# Designing a Minibinder for a Mycobacterium DUF222 Domain-Containing Protein

Target, a DUF222 domain-containing protein from Mycobacterium: MTTSPEQREPVNIDDDVAFITEQMERLKELGDRDGTGNILDDEDVYDLSVRWGTALAGRLPRIAHYSATGALTDCDEHRFQSLCDGLRELSPLIERFKLTHPDLAGCPDTRANGRHRQKKPAAKRRRLLAR

Starting binder: SEEEEEEIIAEQFQSFIDALEEMAKSSGSKKIRKRIERHIEFLKEEYKYVDDPEFQKQFLEQAKKPVKRYIESILKEQ

Here is the predicted structure of the unmutated complex.
């Protein structure tokens, strides 16, 4: 007798968050091994590269879309913010392993409340200098 | 139109998958071919998962380079 027409309000992002988090953890593990001088297995780096591209192209933009349209709960907005913060903190490792940089334009940012502050500073600098 | 762009993206994705399947067939190693096929299945599942043409276009553009580099590296080992 539990019939409610409103049980489909918030979307479920658990699988997306888990997938992205897993790739971030794998990147950190590779960074730790590389930083200690251990030999890296090139299959692990390439496998991460494929999964990383998928996370950034399929999973992260989907969460950002739900955030922009108000489909996330407050709890899930915090989870999304934590993903974005974590991705920003991983920038040196992303660069070191030649991974695709995430597009964080739609991500909330706790560092200074301004996602625009940090976005594409290198691109604007390159445009001034490298022409 | 959105429907026209959706068809173009689907054709580009299928062409990319077809190229990967050709690379898998060209491998003389059963082990390498199965690895490539596993990645193809992963790509197909993620394409269906995003199911919105805008996200599918982003997915295809972001995935092309790392997937091709990975497959080429595997084939170079044979």
């Amino acid at each position: 007798m539990t019939t409610s027409p409103e049980q489909r309000e918030p979307v479920n992002i658990d699988d997306d968050v888990a997938f992205i988090t897993e790739q971030m953890e794998r990147l950190k593990e590779l960074g730790d091994r590389d930083g200690t001088g251990n030999i890296l297995d090139d299959e692990d780096v390439y496998d991460l590269s494929v999964r990383w591209g998928t996370a950034l192209a399929g999973r992260l933009p989907r969460i950002a879309h739900y955030s922009a349209t108000g489909a996330l709960t407050d709890c899930d907005e915090h989870r999304f913010q934590s993903l974005c913060d974590g991705l920003r903190e991983l920038s040196p490792l992303i660069e070191r392993f030649k991974l695709t940089h995430p597009d964080l334009a739609g991500c909330p940012d706790t560092r200074a409340n301004g996602r625009h502050r940090q976005k594409k500073p290198a691109a604007k600098r390159r445009r001034l200098l490298a022409r | 139109s959105e429907e026209e762009e959706e068809e173009i993206i689907a054709e580009q994705f299928q062409s990319f998958i077809d190229a990967l399947e050709e690379m898998a067939k060209s491998s003389g190693s059963k082990k390498i071919r199965k690895r490539i096929e596993r990645h193809i299945e992963f790509l197909k599942e993620e394409y269906k998962y995003v199911d919105d043409p805008e996200f599918q276009k982003q997915f295809l553009e972001q995935a092309k380079k790392p997937v091709k580099r990975y497959i080429e590296s595997i084939l170079k080992e044979q």

All structures and binding outcomes here are computed predictions, not measurements.

## Variant 1

Q: The starting binder is the first template. Its Tyr49 hydrogen-bonds to target Asp16, Arg59 and Arg62, and its Phe59 rests on target Thr54. Tyr49→Trp with Phe59→Ser: keep or toss?

A: Either; predicted binding is about the same, so the template stays. The variant cannot be placed reliably on the target, leaving this tie unexplained.

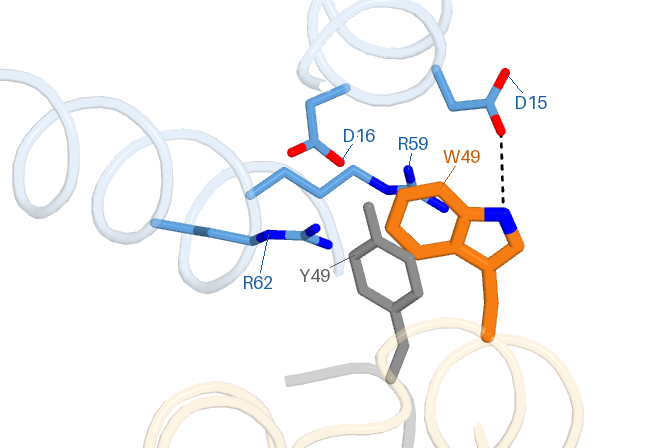
Tyr49→Trp near target Asp16, Arg59 and Arg62, with the old side chain gray, the new one orange and target residues blue. Here and below, any dashes link polar atoms that lie close in one sampled model; the discussion ignores those that don't recur across predictions.

## Variant 2

Q: Binder Arg35 forms a salt bridge with target Glu43, and His39 touches target Val50. Is Arg35→Asn with His39→Ile enhancing, neutral or detrimental?

A: Neutral, as modelled, and the template stands. Both new residues touch the same partners as before, suggesting that the salt bridge is dispensable.

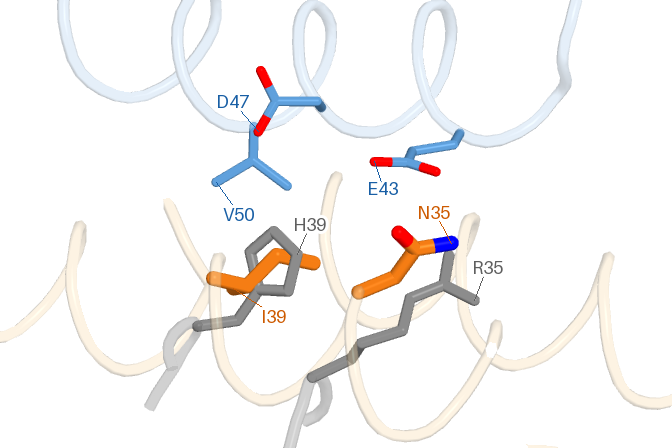
Arg35→Asn and His39→Ile beside target Glu43, Asp47 and Val50.

## Variant 3

Q: Binder Glu46 pairs with target Arg59, while Pro66 and Ser73 touch target Ser49 and Tyr46, respectively. Does binding drop with Glu46→Thr, Pro66→Ile and Ser73→Arg?

A: No, predicted binding holds steady, and nothing is adopted. The binder shifts: Thr46 only grazes target Arg59, Ile66 meets target Gly53, and Arg73 finds no lasting partner. New salt bridges from binder Lys31 and Arg38 may offset Tyr49's lost hydrogen bonds.

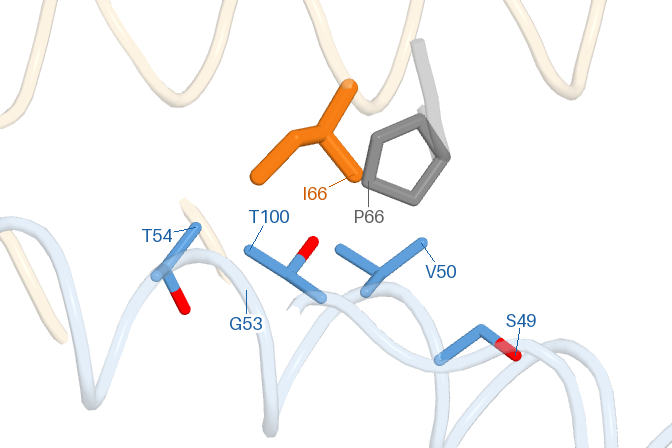
Pro66→Ile near target Ser49, Val50 and Gly53.

## Variant 4

Q: Binder Phe55 lies against target Pro61, Arg62 and His65, Gln58 skims the target, and Pro66 touches target Ser49. Do Phe55→Leu, Gln58→Lys and Pro66→Ile outperform the template?

A: No, the two are predicted to perform alike, so the template remains. Leu55 keeps only target Pro61, and Lys58 makes no stable contact. Ile66 again meets target Gly53 in a shifted pose, where a bridge from binder Arg38 to target Asp47 may compensate for losses.

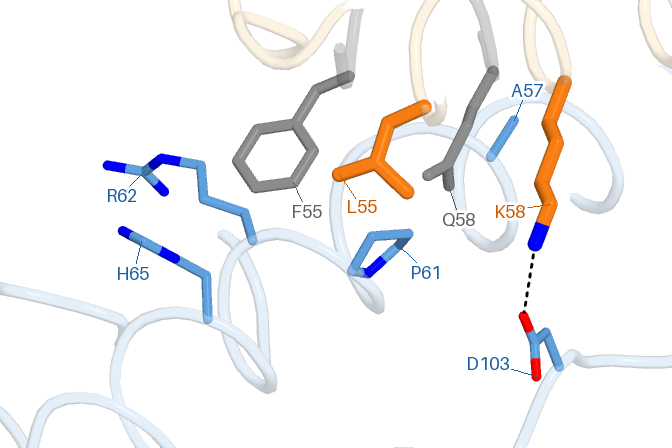
Phe55→Leu and Gln58→Lys near target Ala57, Pro61, Arg62 and His65.

## Variant 5

Q: Binder Leu43 has no lasting target contact, and Ser73 touches target Tyr46. Is binding up, down or flat after Leu43→Phe and Ser73→Arg?

A: Up, by prediction, and this becomes the template. Phe43 reaches target Val50 and Thr54, while Arg73 forms a salt bridge with target Asp42. Added nonpolar burial and charge pairing could both contribute.

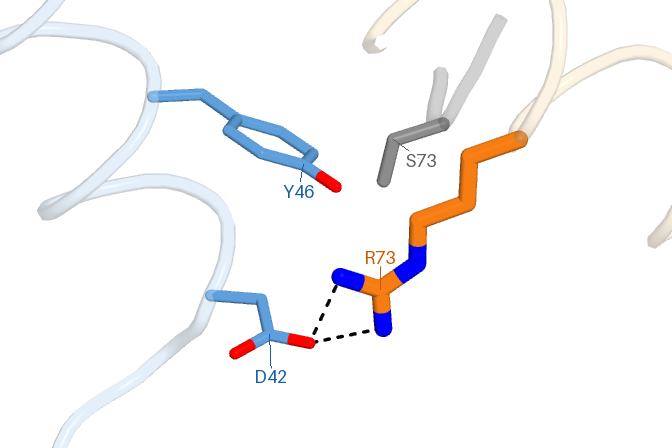
Ser73→Arg beside target Asp42 and Tyr46.

## Variant 6

Q: Binder Phe42 nestles among target Phe19, Val50, Arg51 and Thr54, and Gln62 touches target Ala57. Should I worry about Phe42→Asp with Gln62→His?

A: Yes, binding is predicted to worsen, and both are dropped. No dependable pose emerges, but a carboxylate probably suits Phe42's largely nonpolar site poorly.

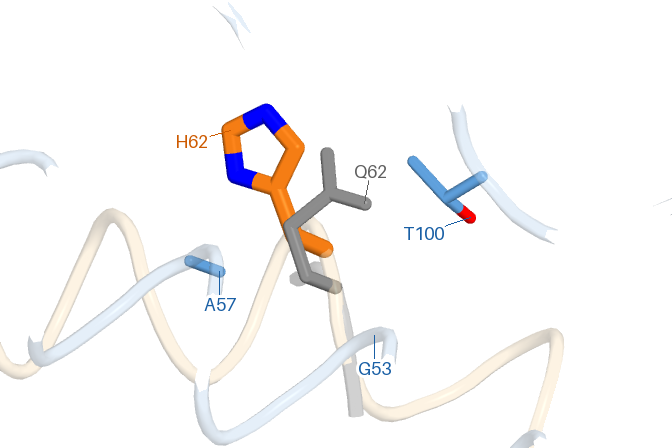
Gln62→His, overlaid on the earlier pose, near target Gly53, Ala57 and Thr100.

## Variant 7

Q: Binder Arg35 bridges target Glu43 and Asp47, Phe55 touches target Arg62 and His65, and Gln58 has no steady partner. Arg35→Asn, Phe55→Leu and Gln58→Gly: keep or toss?

A: Keep; predicted binding improves, giving a new template. Asn35 hydrogen-bonds to target Glu43 and touches target Tyr46, Leu55 meets target Pro61 and Arg62, and Gly58 brushes target Ala57. Smaller residues may seat better, though Asn35 and Leu55 each appeared earlier in neutral variants.

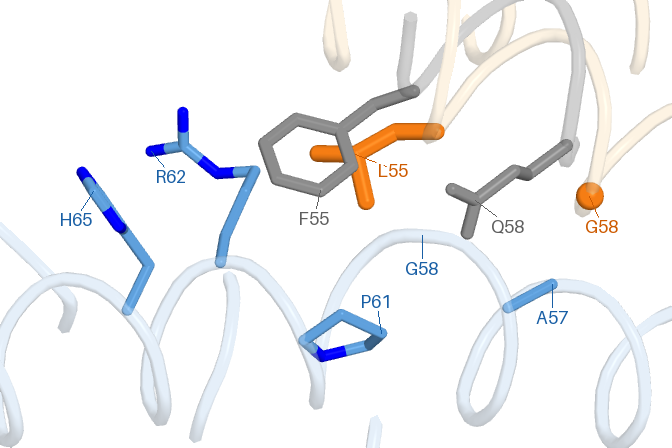
Phe55→Leu and Gln58→Gly near target Ala57, Pro61 and Arg62.

## Variant 8

Q: Binder Phe42 covers target Phe19 and Val50, Glu46 pairs with target Arg59, and Tyr49 hydrogen-bonds to target Asp16 and Arg59. How would you classify Phe42→His, Glu46→Tyr and Tyr49→Phe?

A: Strongly detrimental in the prediction, so the template stays. The pose is uncertain; losing a nonpolar anchor, a charge pair and a hydroxyl together may be too much.

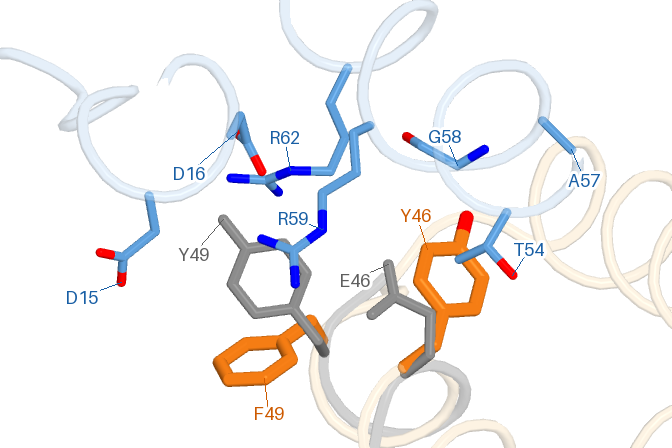
Glu46→Tyr and Tyr49→Phe, overlaid on the earlier pose, near target Asp16, Thr54 and Arg59.

## Variant 9

Q: Binder Phe43 touches target Val50, Leu55 touches target Pro61 and Arg62, and Pro66 touches target Ser49 and Val50. Does binding drop with Phe43→Tyr, Leu55→Met and Pro66→Gly?

A: Yes, it is predicted to drop, and none is kept. Tyr43 still reaches target Val50, but Met55 disengages and Gly66 merely grazes target Tyr46. Lost packing at these two sites is a plausible cause.

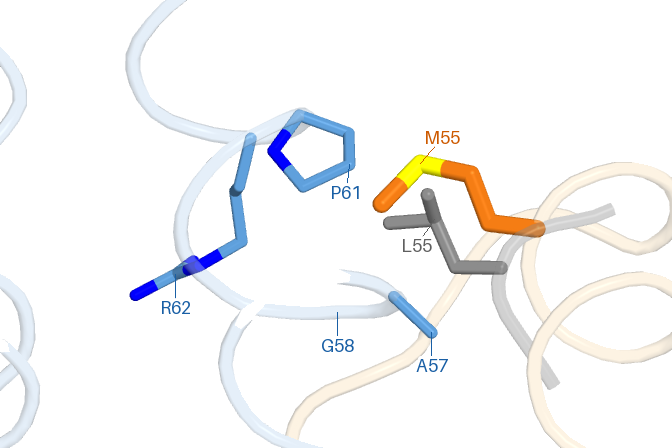
Leu55→Met near target Pro61 and Arg62.

## Variant 10

Q: Binder Phe42 sits against target Phe19, Val50, Arg51 and Thr54, while Arg69 has no regular partner. Does Phe42→Asp with Arg69→Glu outperform the template?

A: No, it is predicted to underperform badly and is discarded. No reliable pose is found. Asp42 is common to this and variant 6, suggesting that the binder needs the ring's packing.

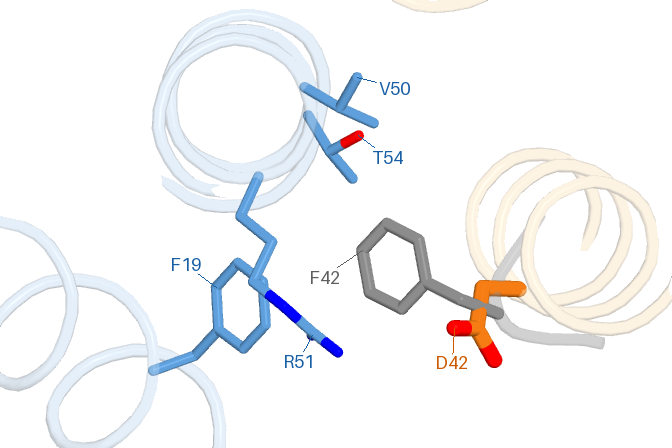
Phe42→Asp among target Phe19, Val50, Arg51 and Thr54.

## Variant 11

Q: Binder Tyr49 hydrogen-bonds to target Asp16 and Arg59, and Gln62 to target Thr100. Up, down or flat after Tyr49→Leu and Gln62→His?

A: Down, as computed; the template stands. Leu49 makes only a backbone hydrogen bond to target Arg62, and His62 keeps target Ala57 but loses target Gly53 and Thr100. Either mutation could be responsible.

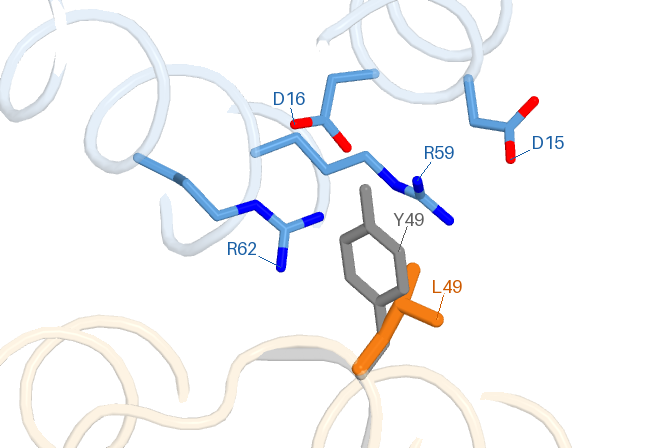
Tyr49→Leu near target Asp16, Arg59 and Arg62.

## Variant 12

Q: Binder Tyr49 lies against target Asp16, Arg59 and Arg62, and Pro66 against target Ser49 and Val50. Might Tyr49→Arg with Pro66→Val hurt binding?

A: Yes, predicted binding weakens, so neither is kept. Val66 retains target Val50. Arg49 gains a salt bridge to target Asp15 but sits near target Arg59 and Arg62, where repulsion may outweigh that gain.

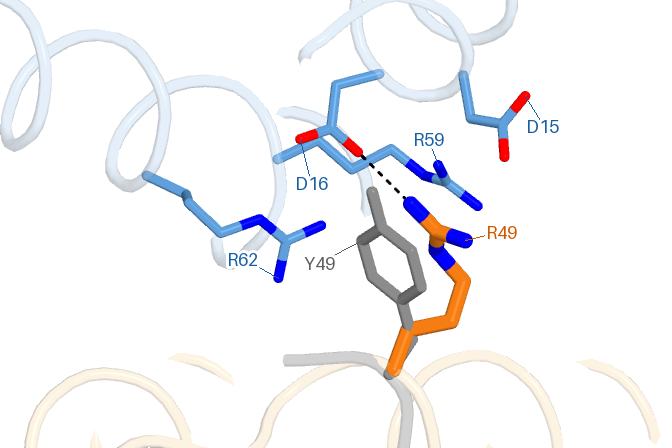
Tyr49→Arg beside target Asp15, Arg59 and Arg62.

## Variant 13

Q: Binder Lys31 touches target Glu43, and Pro66 touches target Ser49 and Val50. Lys31→Gln with Pro66→Asp: keep or toss?

A: Toss; predicted binding falls sharply. Gln31 hydrogen-bonds to target Glu43, but the pose shifts, Asp66 meets target Gly53, and binder His39 loses its hydrogen bonds. Removing positive charge near an acidic patch and adding negative charge near target Val50 may both hurt.

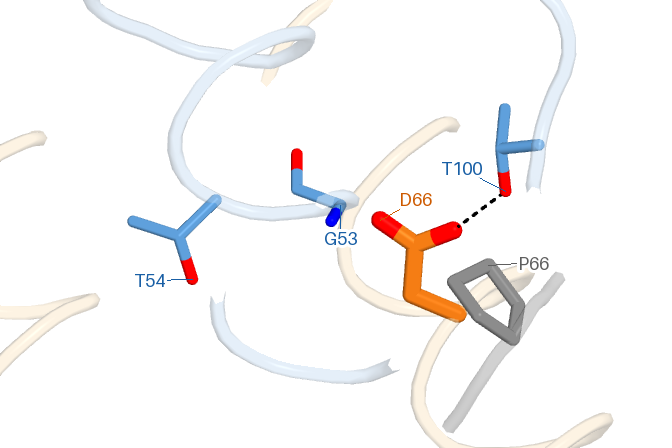
Pro66→Asp near target Gly53 and Thr54, with the old binder overlaid on the new pose.

## Variant 14

Q: Binder Gly28 has no stable contact, Asn35 hydrogen-bonds to target Glu43, and Glu46 pairs with target Arg59. Are Gly28→Lys, Asn35→Arg and Glu46→Asp together enhancing, neutral or detrimental?

A: Highly detrimental, by prediction; the template remains. There is no trustworthy pose to explain this. Earlier templates tolerated Arg35, so suspicion falls on the lost loop glycine or on Asp46.

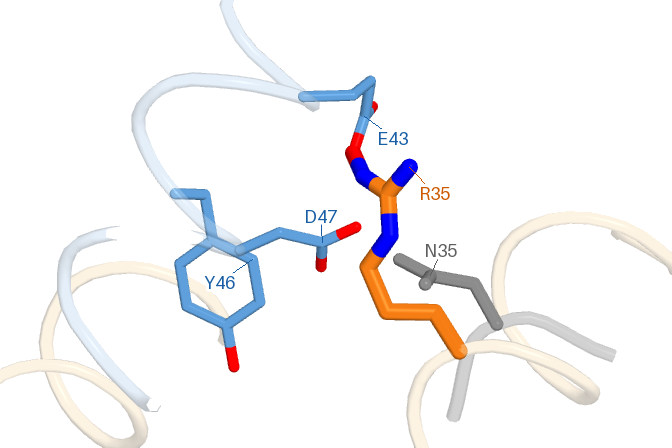
Asn35→Arg near target Glu43, Tyr46 and Asp47.

## Variant 15

Q: Binder Glu46 touches target Thr54 and pairs with target Arg59, while Pro66 rests on target Ser49 and Val50. Does binding drop with Glu46→Val and Pro66→Gln?

A: Yes, steeply in the model, and both are rejected. The pose is unresolved, but valine cannot hydrogen-bond through its side chain to target Arg59, and glutamine may fit Pro66's site poorly.

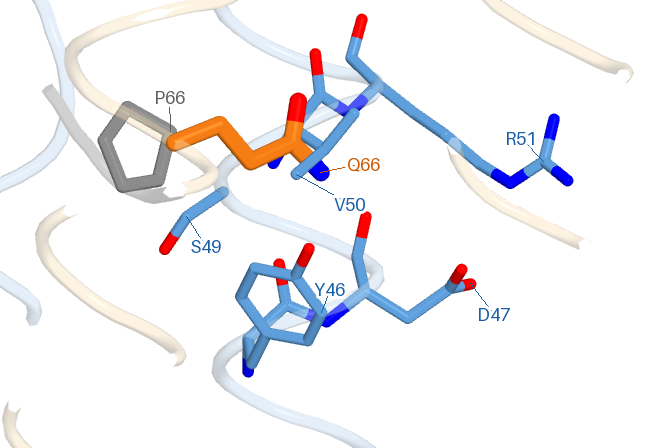
Pro66→Gln, overlaid on the earlier pose, near target Ser49 and Val50.

## Variant 16

Q: Binder Tyr49 hydrogen-bonds to target Asp16 and Arg59, Pro66 touches target Ser49 and Val50, and Val67 touches target Tyr46. Do Tyr49→Lys, Pro66→Val and Val67→Tyr outperform the template?

A: No, they are predicted to underperform and are set aside. Val66 and Tyr67 both reach target Val50, but Lys49 puts positive charge beside target Arg59. This echoes variant 12, although the shared Val66 could also be responsible.

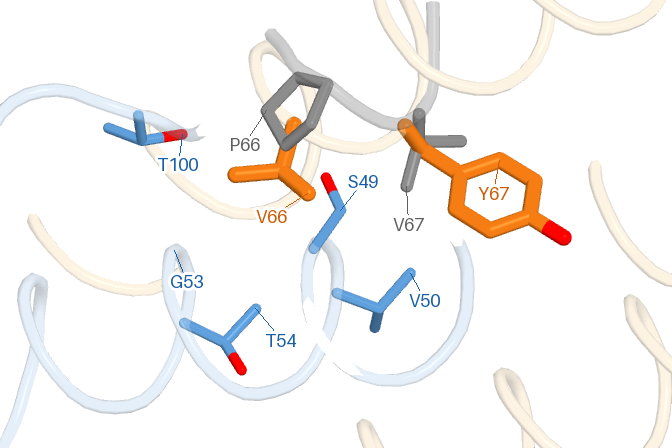
Pro66→Val and Val67→Tyr near target Val50 and Gly53, with the old binder overlaid on the new pose.

## Variant 17

Q: Binder Tyr49 hydrogen-bonds to target Asp16 and Arg59, Leu55 touches target Pro61 and Arg62, and Tyr70 hydrogen-bonds to target Glu43. Up, down or flat after Tyr49→His, Leu55→Tyr and Tyr70→Phe?

A: Far down, as predicted by the model; the template stays. His49 hydrogen-bonds to target Arg62 instead, Tyr55 scarcely reaches that arginine, and Phe70 keeps target Tyr46 but loses its hydrogen bond. The losses probably add up.

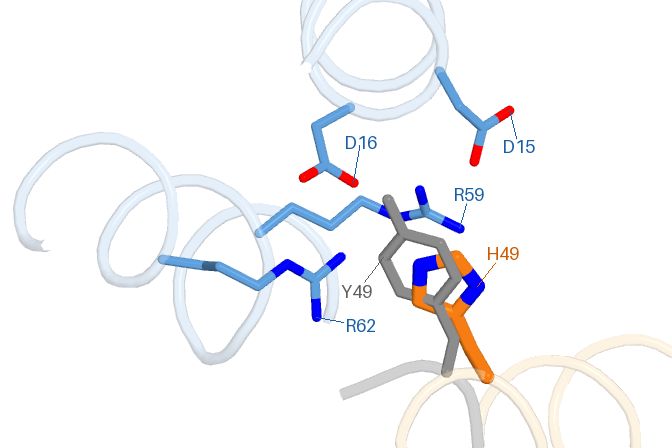
Tyr49→His near target Asp16, Arg59 and Arg62.

## Variant 18

Q: Binder Tyr70 contacts target Glu43 and Tyr46, and Arg73 now only skims target Asp42. Is Tyr70→Glu with Arg73→Ser cause for worry?

A: Yes, binding is expected to worsen, so both are dropped. Glu70 touches only target Tyr46, and Ser73 has no lasting partner. Making the binder more negative likely suits this acidic stretch poorly.

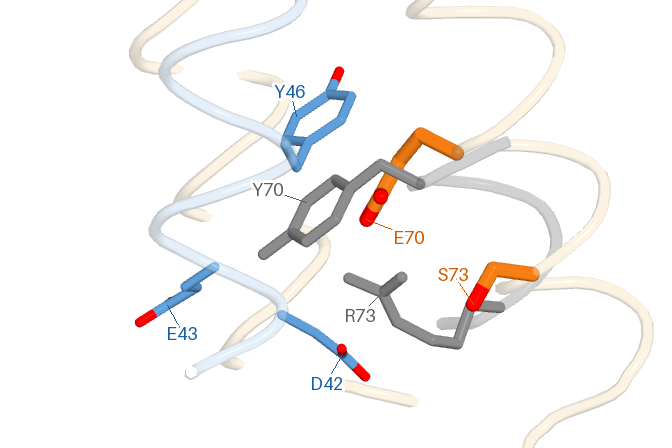
Tyr70→Glu and Arg73→Ser near target Asp42, Glu43 and Tyr46.

## Variant 19

Q: Binder Glu46 touches target Thr54 and pairs with target Arg59, and Tyr49 hydrogen-bonds to target Asp16 and Arg59. Glu46→Thr with Tyr49→Leu: keep or toss?

A: Keep; predicted binding improves greatly, making this the template. Thr46 fits against target Thr54 and Gly58 and hydrogen-bonds to target Arg59. Leu49 leans on target Arg62 and makes a backbone hydrogen bond to it. Neither mutation brought a gain in its earlier combination, so the two smaller residues may work together to allow a closer fit.

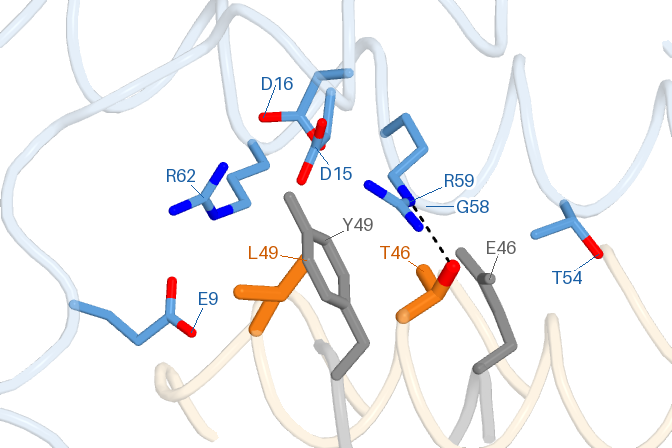
Glu46→Thr and Tyr49→Leu near target Thr54, Gly58, Arg59 and Arg62.

## What the target wants

Variant 19 is the best design, with a confidently modelled interface and far better predicted binding than the start. It carries Arg35→Asn, Leu43→Phe, Glu46→Thr, Tyr49→Leu, Phe55→Leu, Gln58→Gly and Ser73→Arg.

Final binder: SEEEEEEIIAEQFQSFIDALEEMAKSSGSKKIRKNIERHIEFFKETYKLVDDPELQKGFLEQAKKPVKRYIERILKEQ

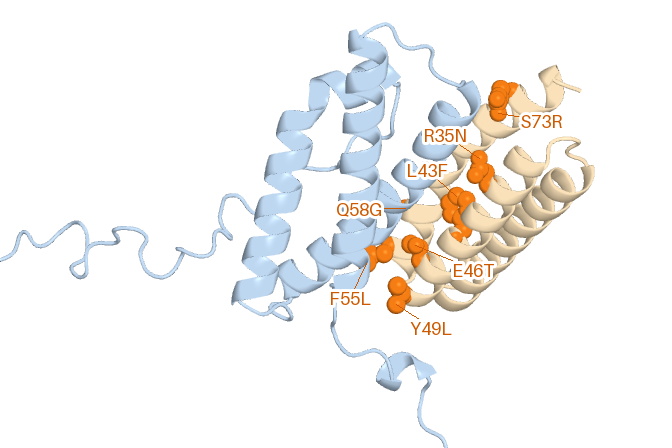
The final complex, with the target pale blue, the binder pale orange and side chains that differ from the start as orange spheres.

Mutations always came in groups, so single-position lessons are inferences. The predictions favor a nonpolar center, with binder Phe42 on target Phe19 and Arg51, and binder Phe43, Pro66 and Val67 around target Val50. Near target Gly58, Arg59 and Arg62, they favor small, polar Thr46 paired with nonpolar Leu49, flanked by Leu55 and by Gln62 on target Ala57.

Along the target's acidic stretch from Asp41 to Asp47, they favor positive charges (binder Lys31 and Arg73) and hydrogen-bond donors (binder Asn35, His39 and Tyr70).

They disfavor binder variants with a polar or charged residue at 42, a positive charge at 49, histidine at 62, or an acid at 66 or 70. At 66, isoleucine appears only in neutral variants, and every other replacement for proline accompanies weaker predicted binding.